# Side-chain changes in a minibinder against cold-shock protein

The target is cold-shock protein: MANGSVDFFNDTGGYGFISTEDADEDVFFHMEDIGGADLVEGTDIEFDIEQAPKGPRATNIVRA

The starting design is an 81-residue minibinder: NNENEVDIEKLAAIEAKVRRLFKRIIRLDMPSPEAKFNFMEAIIESRLSKLNEGERKILSKILYKQFDEAKEKILEKAAAQ

This is the structural model for those sequences.
Amino acid sequence: MANGSVDFFNDTGGYGFISTEDADEDVFFHMEDIGGADLVEGTDIEFDIEQAPKGPRATNIVRA
Amino acid sequence: NNENEVDIEKLAAIEAKVRRLFKRIIRLDMPSPEAKFNFMEAIIESRLSKLNEGERKILSKILYKQFDEAKEKILEKAAAQ
């Protein structure tokens, strides 16, 4: 379980990036992985990092 | 004059960040090239909305040039597959 904050989230498109010290680059997420959490830029969150061939992705996102 | 105040270091930092995010988006597994285009555009508009008019005029040209370049790379990869 990693910690970070929402760097960018486009509610209309449903995609975003997380800023975290637990990864070497910003972590991608989709709104279907936020479980209905009300996320805005700057929200502190906890999440799992899934390492994929195309870069890190966040899952199981919850507000911290 | 206030609308023409430009913080060059701030703009350079934004340019560098957006360039890194676009390189990441090019690699992402998203439903379509259009989904990637929409994501990149939203990032640009979000960053521009936080700037004064002078800064927006300068950075808009730079970021939309990066956007056009990234779109070409996305389409080239789609055509190769």

Every structure and every effect on binding described here is predicted by computation rather than measured.

## 1. E5A

The change E5A is predicted to leave binding essentially unaltered. Binder position 5 lies in a loop, where neither glutamate nor alanine keeps a lasting contact with the target, so the lost charge appears to matter little. The starting design remains the parent, meaning the best design so far, on which each variant is built.

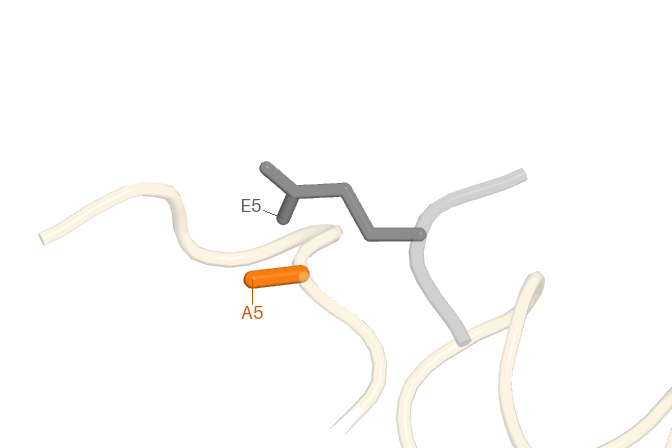
Close-up of E5A, with the old side chain in gray and the new in orange; target residues, blue when drawn, are too distant to appear. The close-ups each come from a single predicted structure, whose polar contacts are dashed; the text goes by what most predictions agree on, which may be fewer bonds.

## 2. I25L+L28I+D29P+I43T

Together, I25L+L28I+D29P+I43T are predicted to diminish binding sharply, and the parent stands. In the parent, I25 of helix 1 and I43 of helix 2 both rest against target F17, with I43 also reaching target F8. Binder loop residues L28 and D29 meet target F28 and K54, respectively. The variant cannot be placed reliably on the target. A polar threonine may suit the aromatic surface poorly, and proline may distort the loop, but their effects are not separable.

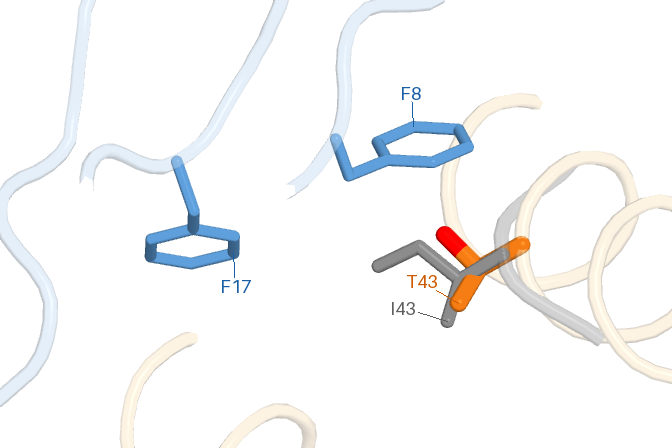
I43T beside target F8 and F17, with the variant superimposed on the parent's pose.

## 3. R24Q+F37I+F39M+E53K

The variant R24Q+F37I+F39M+E53K is predicted to diminish binding greatly and is discarded. Its bound arrangement is uncertain, so only the parent offers clues. There, binder F37 and E53 have no stable target partners, whereas F39 of helix 2 lies against target F8, Y15, G16, F17 and F28. Binder R24, in helix 1, touches target F17 and G55, pairs with target E25, and hydrogen-bonds to the target backbone at K54 and P56. The changes at 24 and 39 are therefore the likelier causes.

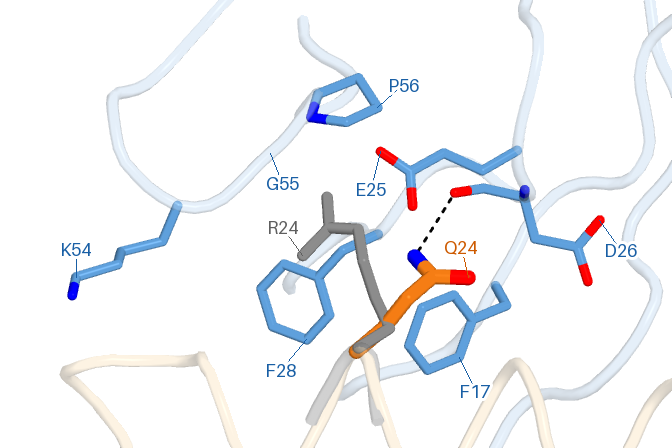
R24Q with target F17, E25, D26, F28, K54, G55 and P56.

## 4. F39Y

On its own, F39Y is predicted to diminish binding severely, so phenylalanine stays. Tyrosine adds only a hydroxyl to the binder ring that sits among target F8, Y15, F17 and F28, yet no dependable model of the complex results. The site plausibly lacks either room for that group or a hydrogen-bond partner to compensate for burying it.

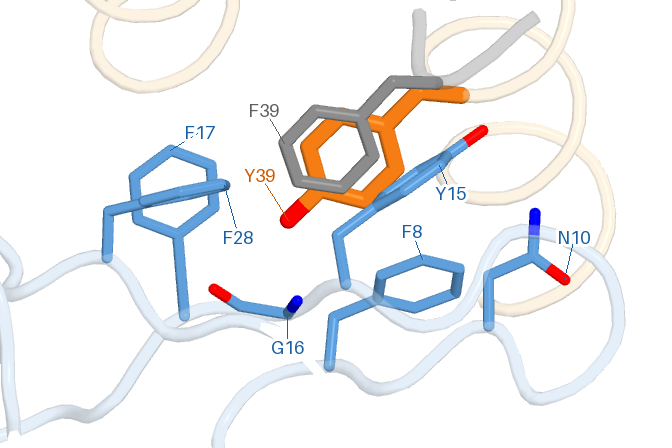
F39Y among target F8, N10, Y15, G16, F17 and F28.

## 5. F39M

F39M is predicted to diminish binding and is not retained. Methionine keeps contact with target Y15 and F17 but gives up F8, G16 and F28, and binder I43 also loses its hold on target F17. A flexible, nonpolar chain apparently covers this aromatic patch less well than a flat ring. Taken with the tyrosine result, this suggests that both shape and nonpolar character matter.

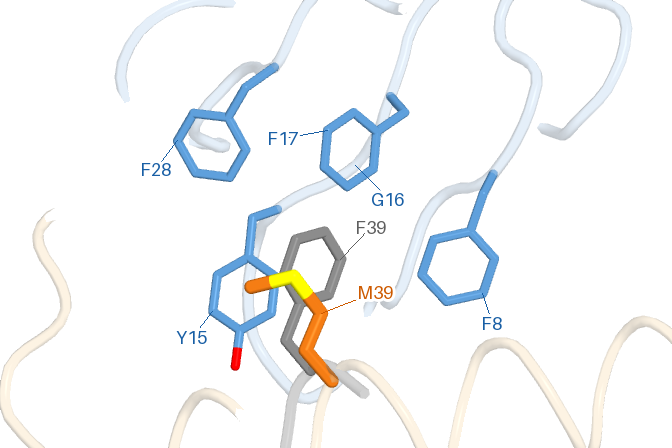
F39M with target F8, Y15, G16, F17 and F28.

## 6. R24K+L28W+D29Q+K50I

Combining R24K+L28W+D29Q+K50I is predicted to diminish binding markedly, leaving the parent in place. The new contacts cannot be assigned with confidence. Isoleucine cannot preserve the salt bridge from K50 in binder helix 2 to target E41, and lysine, although positive, may not reproduce the hydrogen bonds from binder R24 to the target backbone. In the binder loop, tryptophan could crowd target F28, while glutamine removes a negative charge beside target K54. Any of these could contribute.

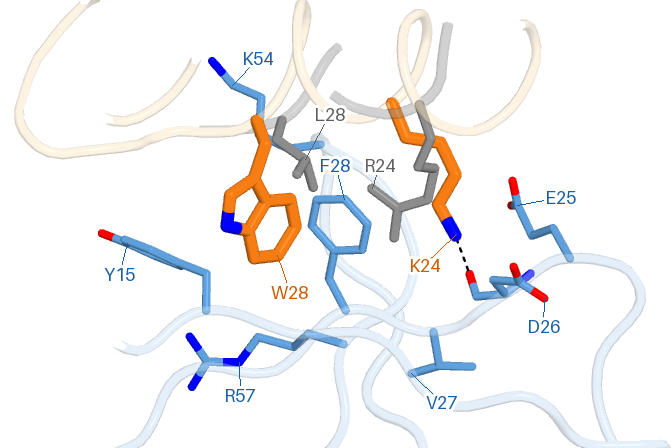
R24K+L28W with target Y15, E25, D26, V27, F28, K54 and R57.

## 7. R24M+F39A+S46H+R47Y

With R24M+F39A+S46H+R47Y, predicted binding diminishes steeply, and the changes are dropped. No clear binding mode emerges. Methionine lacks the polar head of binder R24, alanine removes the F39 ring from the target's aromatic patch, and tyrosine cannot replace the salt bridge between binder R47 and target D7. Histidine also adds bulk where binder S46 meets target F8. With so much disturbed, no single cause can be identified.

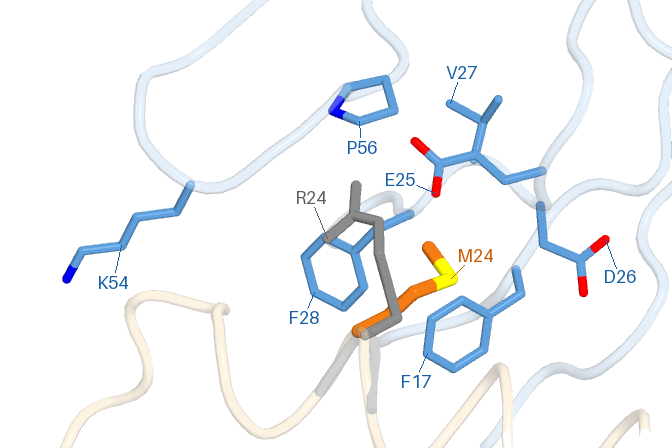
R24M with target F17, E25, D26, V27, F28, K54 and P56.

## 8. L28A

The change L28A is predicted to boost binding, and this variant becomes the parent. Alanine in the binder loop still touches target F28, as leucine did, and binder R24 and M30 now reach that ring as well. The smaller side chain probably makes room for its neighbours to settle against the target, showing how trimming a residue can improve the packing around it.

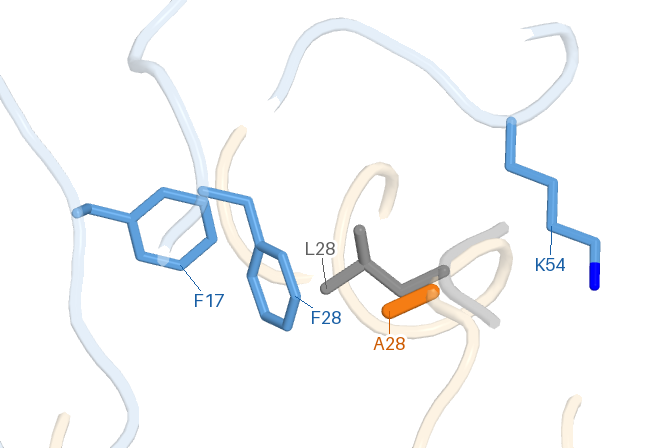
L28A beside target F17, F28 and K54.

## 9. R24H

R24H is predicted to diminish binding strongly, so arginine is kept. In the new parent, R24 lies along target F17, F28 and G55 and hydrogen-bonds to the backbone of target K54 and P56. Histidine retains F17 and forms a hydrogen bond with target E25, but loses the rest. Its short side chain seems unable to span the distance from the aromatic patch to that target loop.

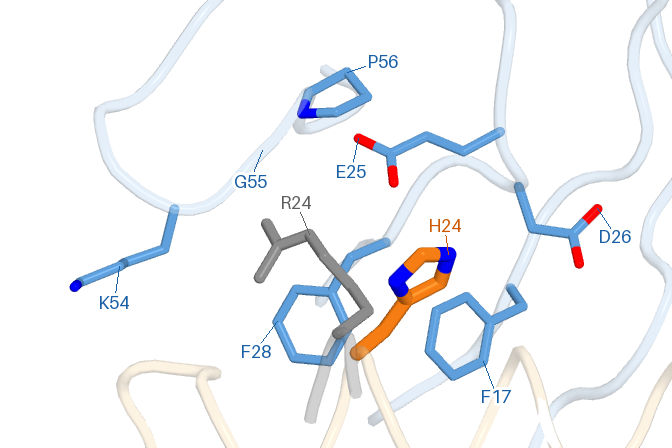
R24H with target F17, E25, D26, F28, K54, G55 and P56.

## 10. E5A+K17R+L21Q+R24Q

For E5A+K17R+L21Q+R24Q, predicted binding stays about level, and the parent is unchanged. Binder position 5 remains disengaged. In helix 1, R17 preserves the lysine's salt bridges to target D7 and D26 and adds a hydrogen bond to target S19. Binder Q21 gains hydrogen bonds to the same aspartates while still touching target F17.

Binder Q24, however, abandons target F28 and the K54–P56 loop for target E25 and the backbone of D26. The salt bridge from binder D29 to target K54 also disappears, as does the contact of binder F39 with target N10. The neutral result may conceal gains and losses that cancel.

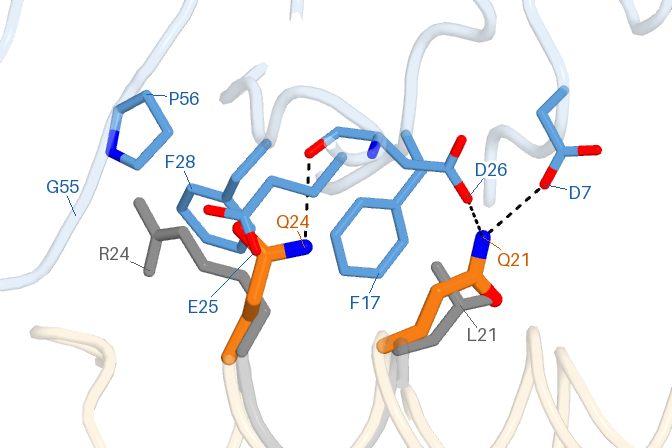
L21Q+R24Q with target D7, F17, E25, D26, F28, G55 and P56.

## 11. I25P+A42V+I43V+R47K

The set I25P+A42V+I43V+R47K is predicted to diminish binding drastically and is set aside. The modelled placement is too uncertain to interpret. Proline may disrupt binder helix 1 where I25 meets target F17. In helix 2, the valines add bulk near target F8 and N10 at position 42 and shorten the reach toward target F8 and F17 at position 43. Lysine conserves the charge facing target D7, but no change is tested alone here.

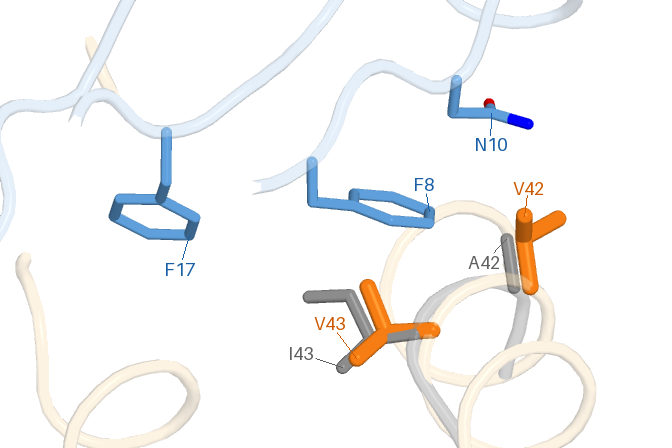
A42V+I43V near target F8, N10 and F17, with the variant overlaid on the parent's pose.

## 12. L21V+A28I+F39I+A42F

L21V+A28I+F39I+A42F is predicted to diminish binding by a wide margin, and the parent holds. All the new residues are hydrophobic, yet they yield no trustworthy bound structure. The binder loses its ring at 39, regains bulk at 28 beside target F28, and acquires a large group at 42 near target F8. Valine at 21 also has less reach toward target F17. The result suggests that hydrophobicity cannot substitute for fit.

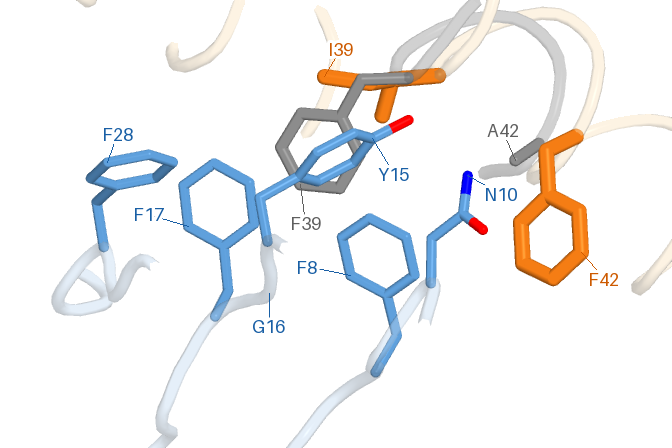
F39I+A42F among target F8, N10, Y15, G16, F17 and F28.

## 13. L21Q

On its own, L21Q is predicted to boost binding greatly, and it is carried forward. Leucine in binder helix 1 lay against both target F17 and the charged D26. Glutamine keeps the ring contact and hydrogen-bonds to target D7 and D26, which probably suits this boundary between aromatic and acidic surfaces. The gain comes even though binder F39 and A42 no longer touch target N10. It also suggests that the accompanying changes in variant 10 masked the glutamine's benefit.

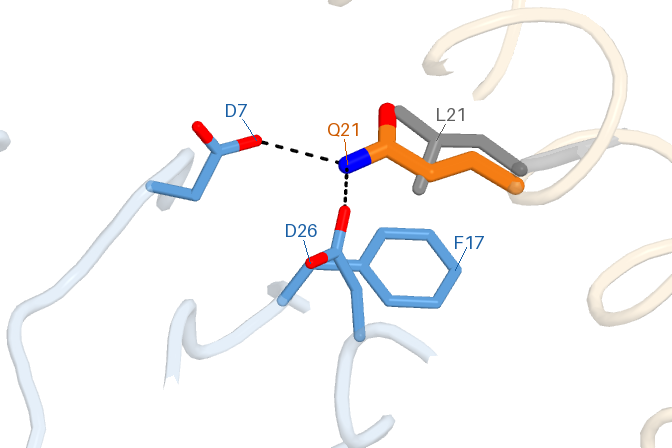
L21Q beside target D7, F17 and D26.

## 14. A42S

The change A42S is predicted to diminish binding, so alanine remains in helix 2. Serine keeps the contact with target F8 and adds a hydrogen bond to target N10, which binder F39 also touches again. These contacts do not explain the loss. One possibility is that stripping water from a hydroxyl beside an aromatic ring costs more than the new bond returns.

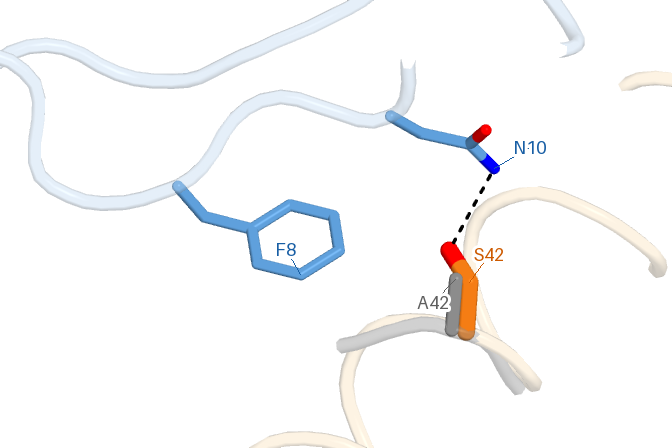
A42S beside target F8 and N10.

## 15. E15S+A16E+R47K+E72R

Together, E15S+A16E+R47K+E72R are predicted to boost binding, and all enter the parent. Binder positions 15 and 16 in helix 1 and 72 in helix 3 make no persistent target contact before or after. At 47, arginine formed salt bridges with target D7 and E41, whereas lysine keeps only D7. The gain is not evident from these contacts. Altered charge distribution or helix behaviour might contribute, but no individual change can be credited.

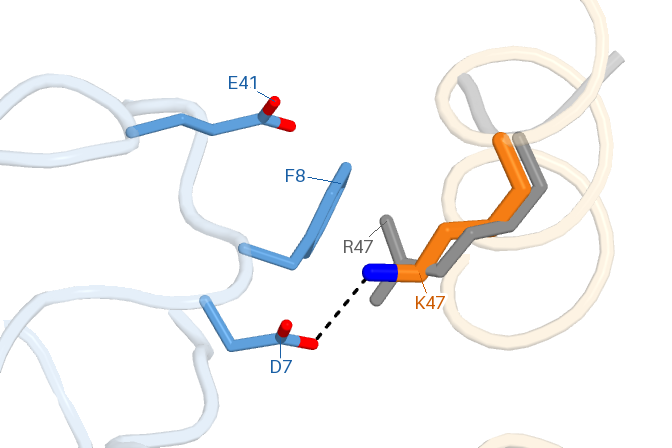
R47K with target D7, F8 and E41.

## 16. D29Y

With D29Y, binding is predicted to diminish, and the aspartate is retained. This binder loop residue forms a salt bridge with target K54 in the parent, while tyrosine merely leans against the lysine. A new hydrogen bond between binder K17 and target S19 apparently fails to make up for the lost charge pairing.

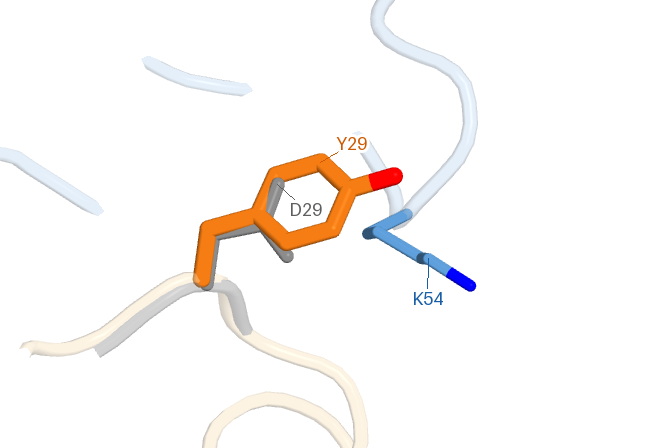
D29Y beside target K54.

## 17. R24Q

Made alone, R24Q is predicted to diminish binding and is not adopted. Glutamine stays against target F17 and hydrogen-bonds to the backbone of target D26, but relinquishes target F28, G55 and the backbone bonds to K54 and P56. Like histidine, it seems to lack arginine's combination of reach and hydrogen-bond donors. This supports the inference that R24Q offset some of the benefit of L21Q in variant 10.

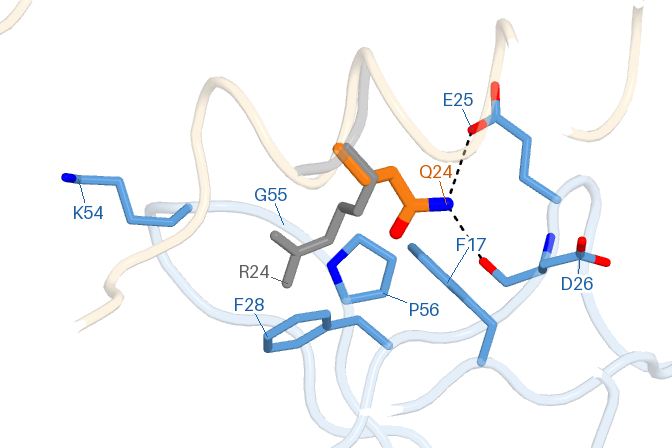
R24Q with target F17, E25, D26, F28, K54, G55 and P56.

## The final design and the target's preferences

The best design overall is variant 15, which carries E15S+A16E+L21Q+L28A+R47K+E72R relative to the start. It is predicted to bind far better than the starting design, and its interface is modelled with confidence.

Its sequence is: NNENEVDIEKLAAISEKVRRQFKRIIRADMPSPEAKFNFMEAIIESKLSKLNEGERKILSKILYKQFDEAKRKILEKAAAQ

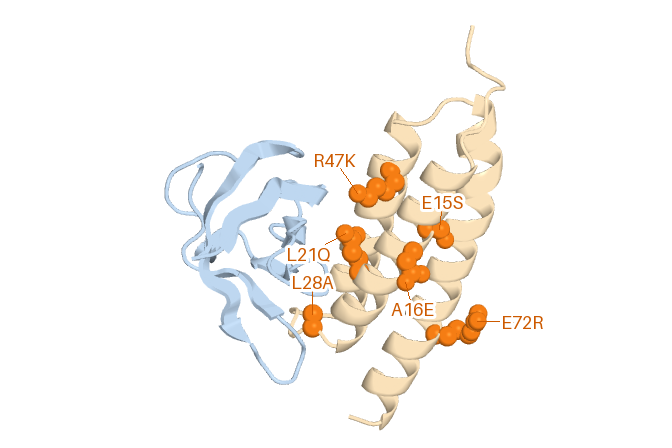
The whole final complex, with the target in pale blue, the binder in pale orange and side chains that differ from the start as orange spheres.

The predictions favor a closely fitted nonpolar surface over the target's strand residues F8, Y15, F17 and F28. Phenylalanine at binder position 39 is central, surrounded by I25, M30, A42 and I43. Alanine is preferred to leucine at binder position 28, apparently leaving room for its neighbours, and to serine at 42.

Around this core, the predictions favor polar side chains with specific partners. Binder R24 links the aromatic patch to the target backbone at K54 and P56, binder Q21 hydrogen-bonds to target D7 and D26, and binder D29 pairs with target K54. Binder lysines 17, 47 and 50 complement the acidic target residues D7, D26 and E41, although no variant isolates their contributions.

The single changes to avoid, by these predictions, are tyrosine or methionine at binder position 39, histidine or glutamine at 24, serine at 42 and tyrosine at 29. Prolines at the interface and bulky residues at 28 or 42 are also suspect, though they appear only in combinations. An added hydrogen bond is no guarantee of stronger predicted binding, and it looks most useful where, as at position 21, it satisfies charged target groups while preserving aromatic packing.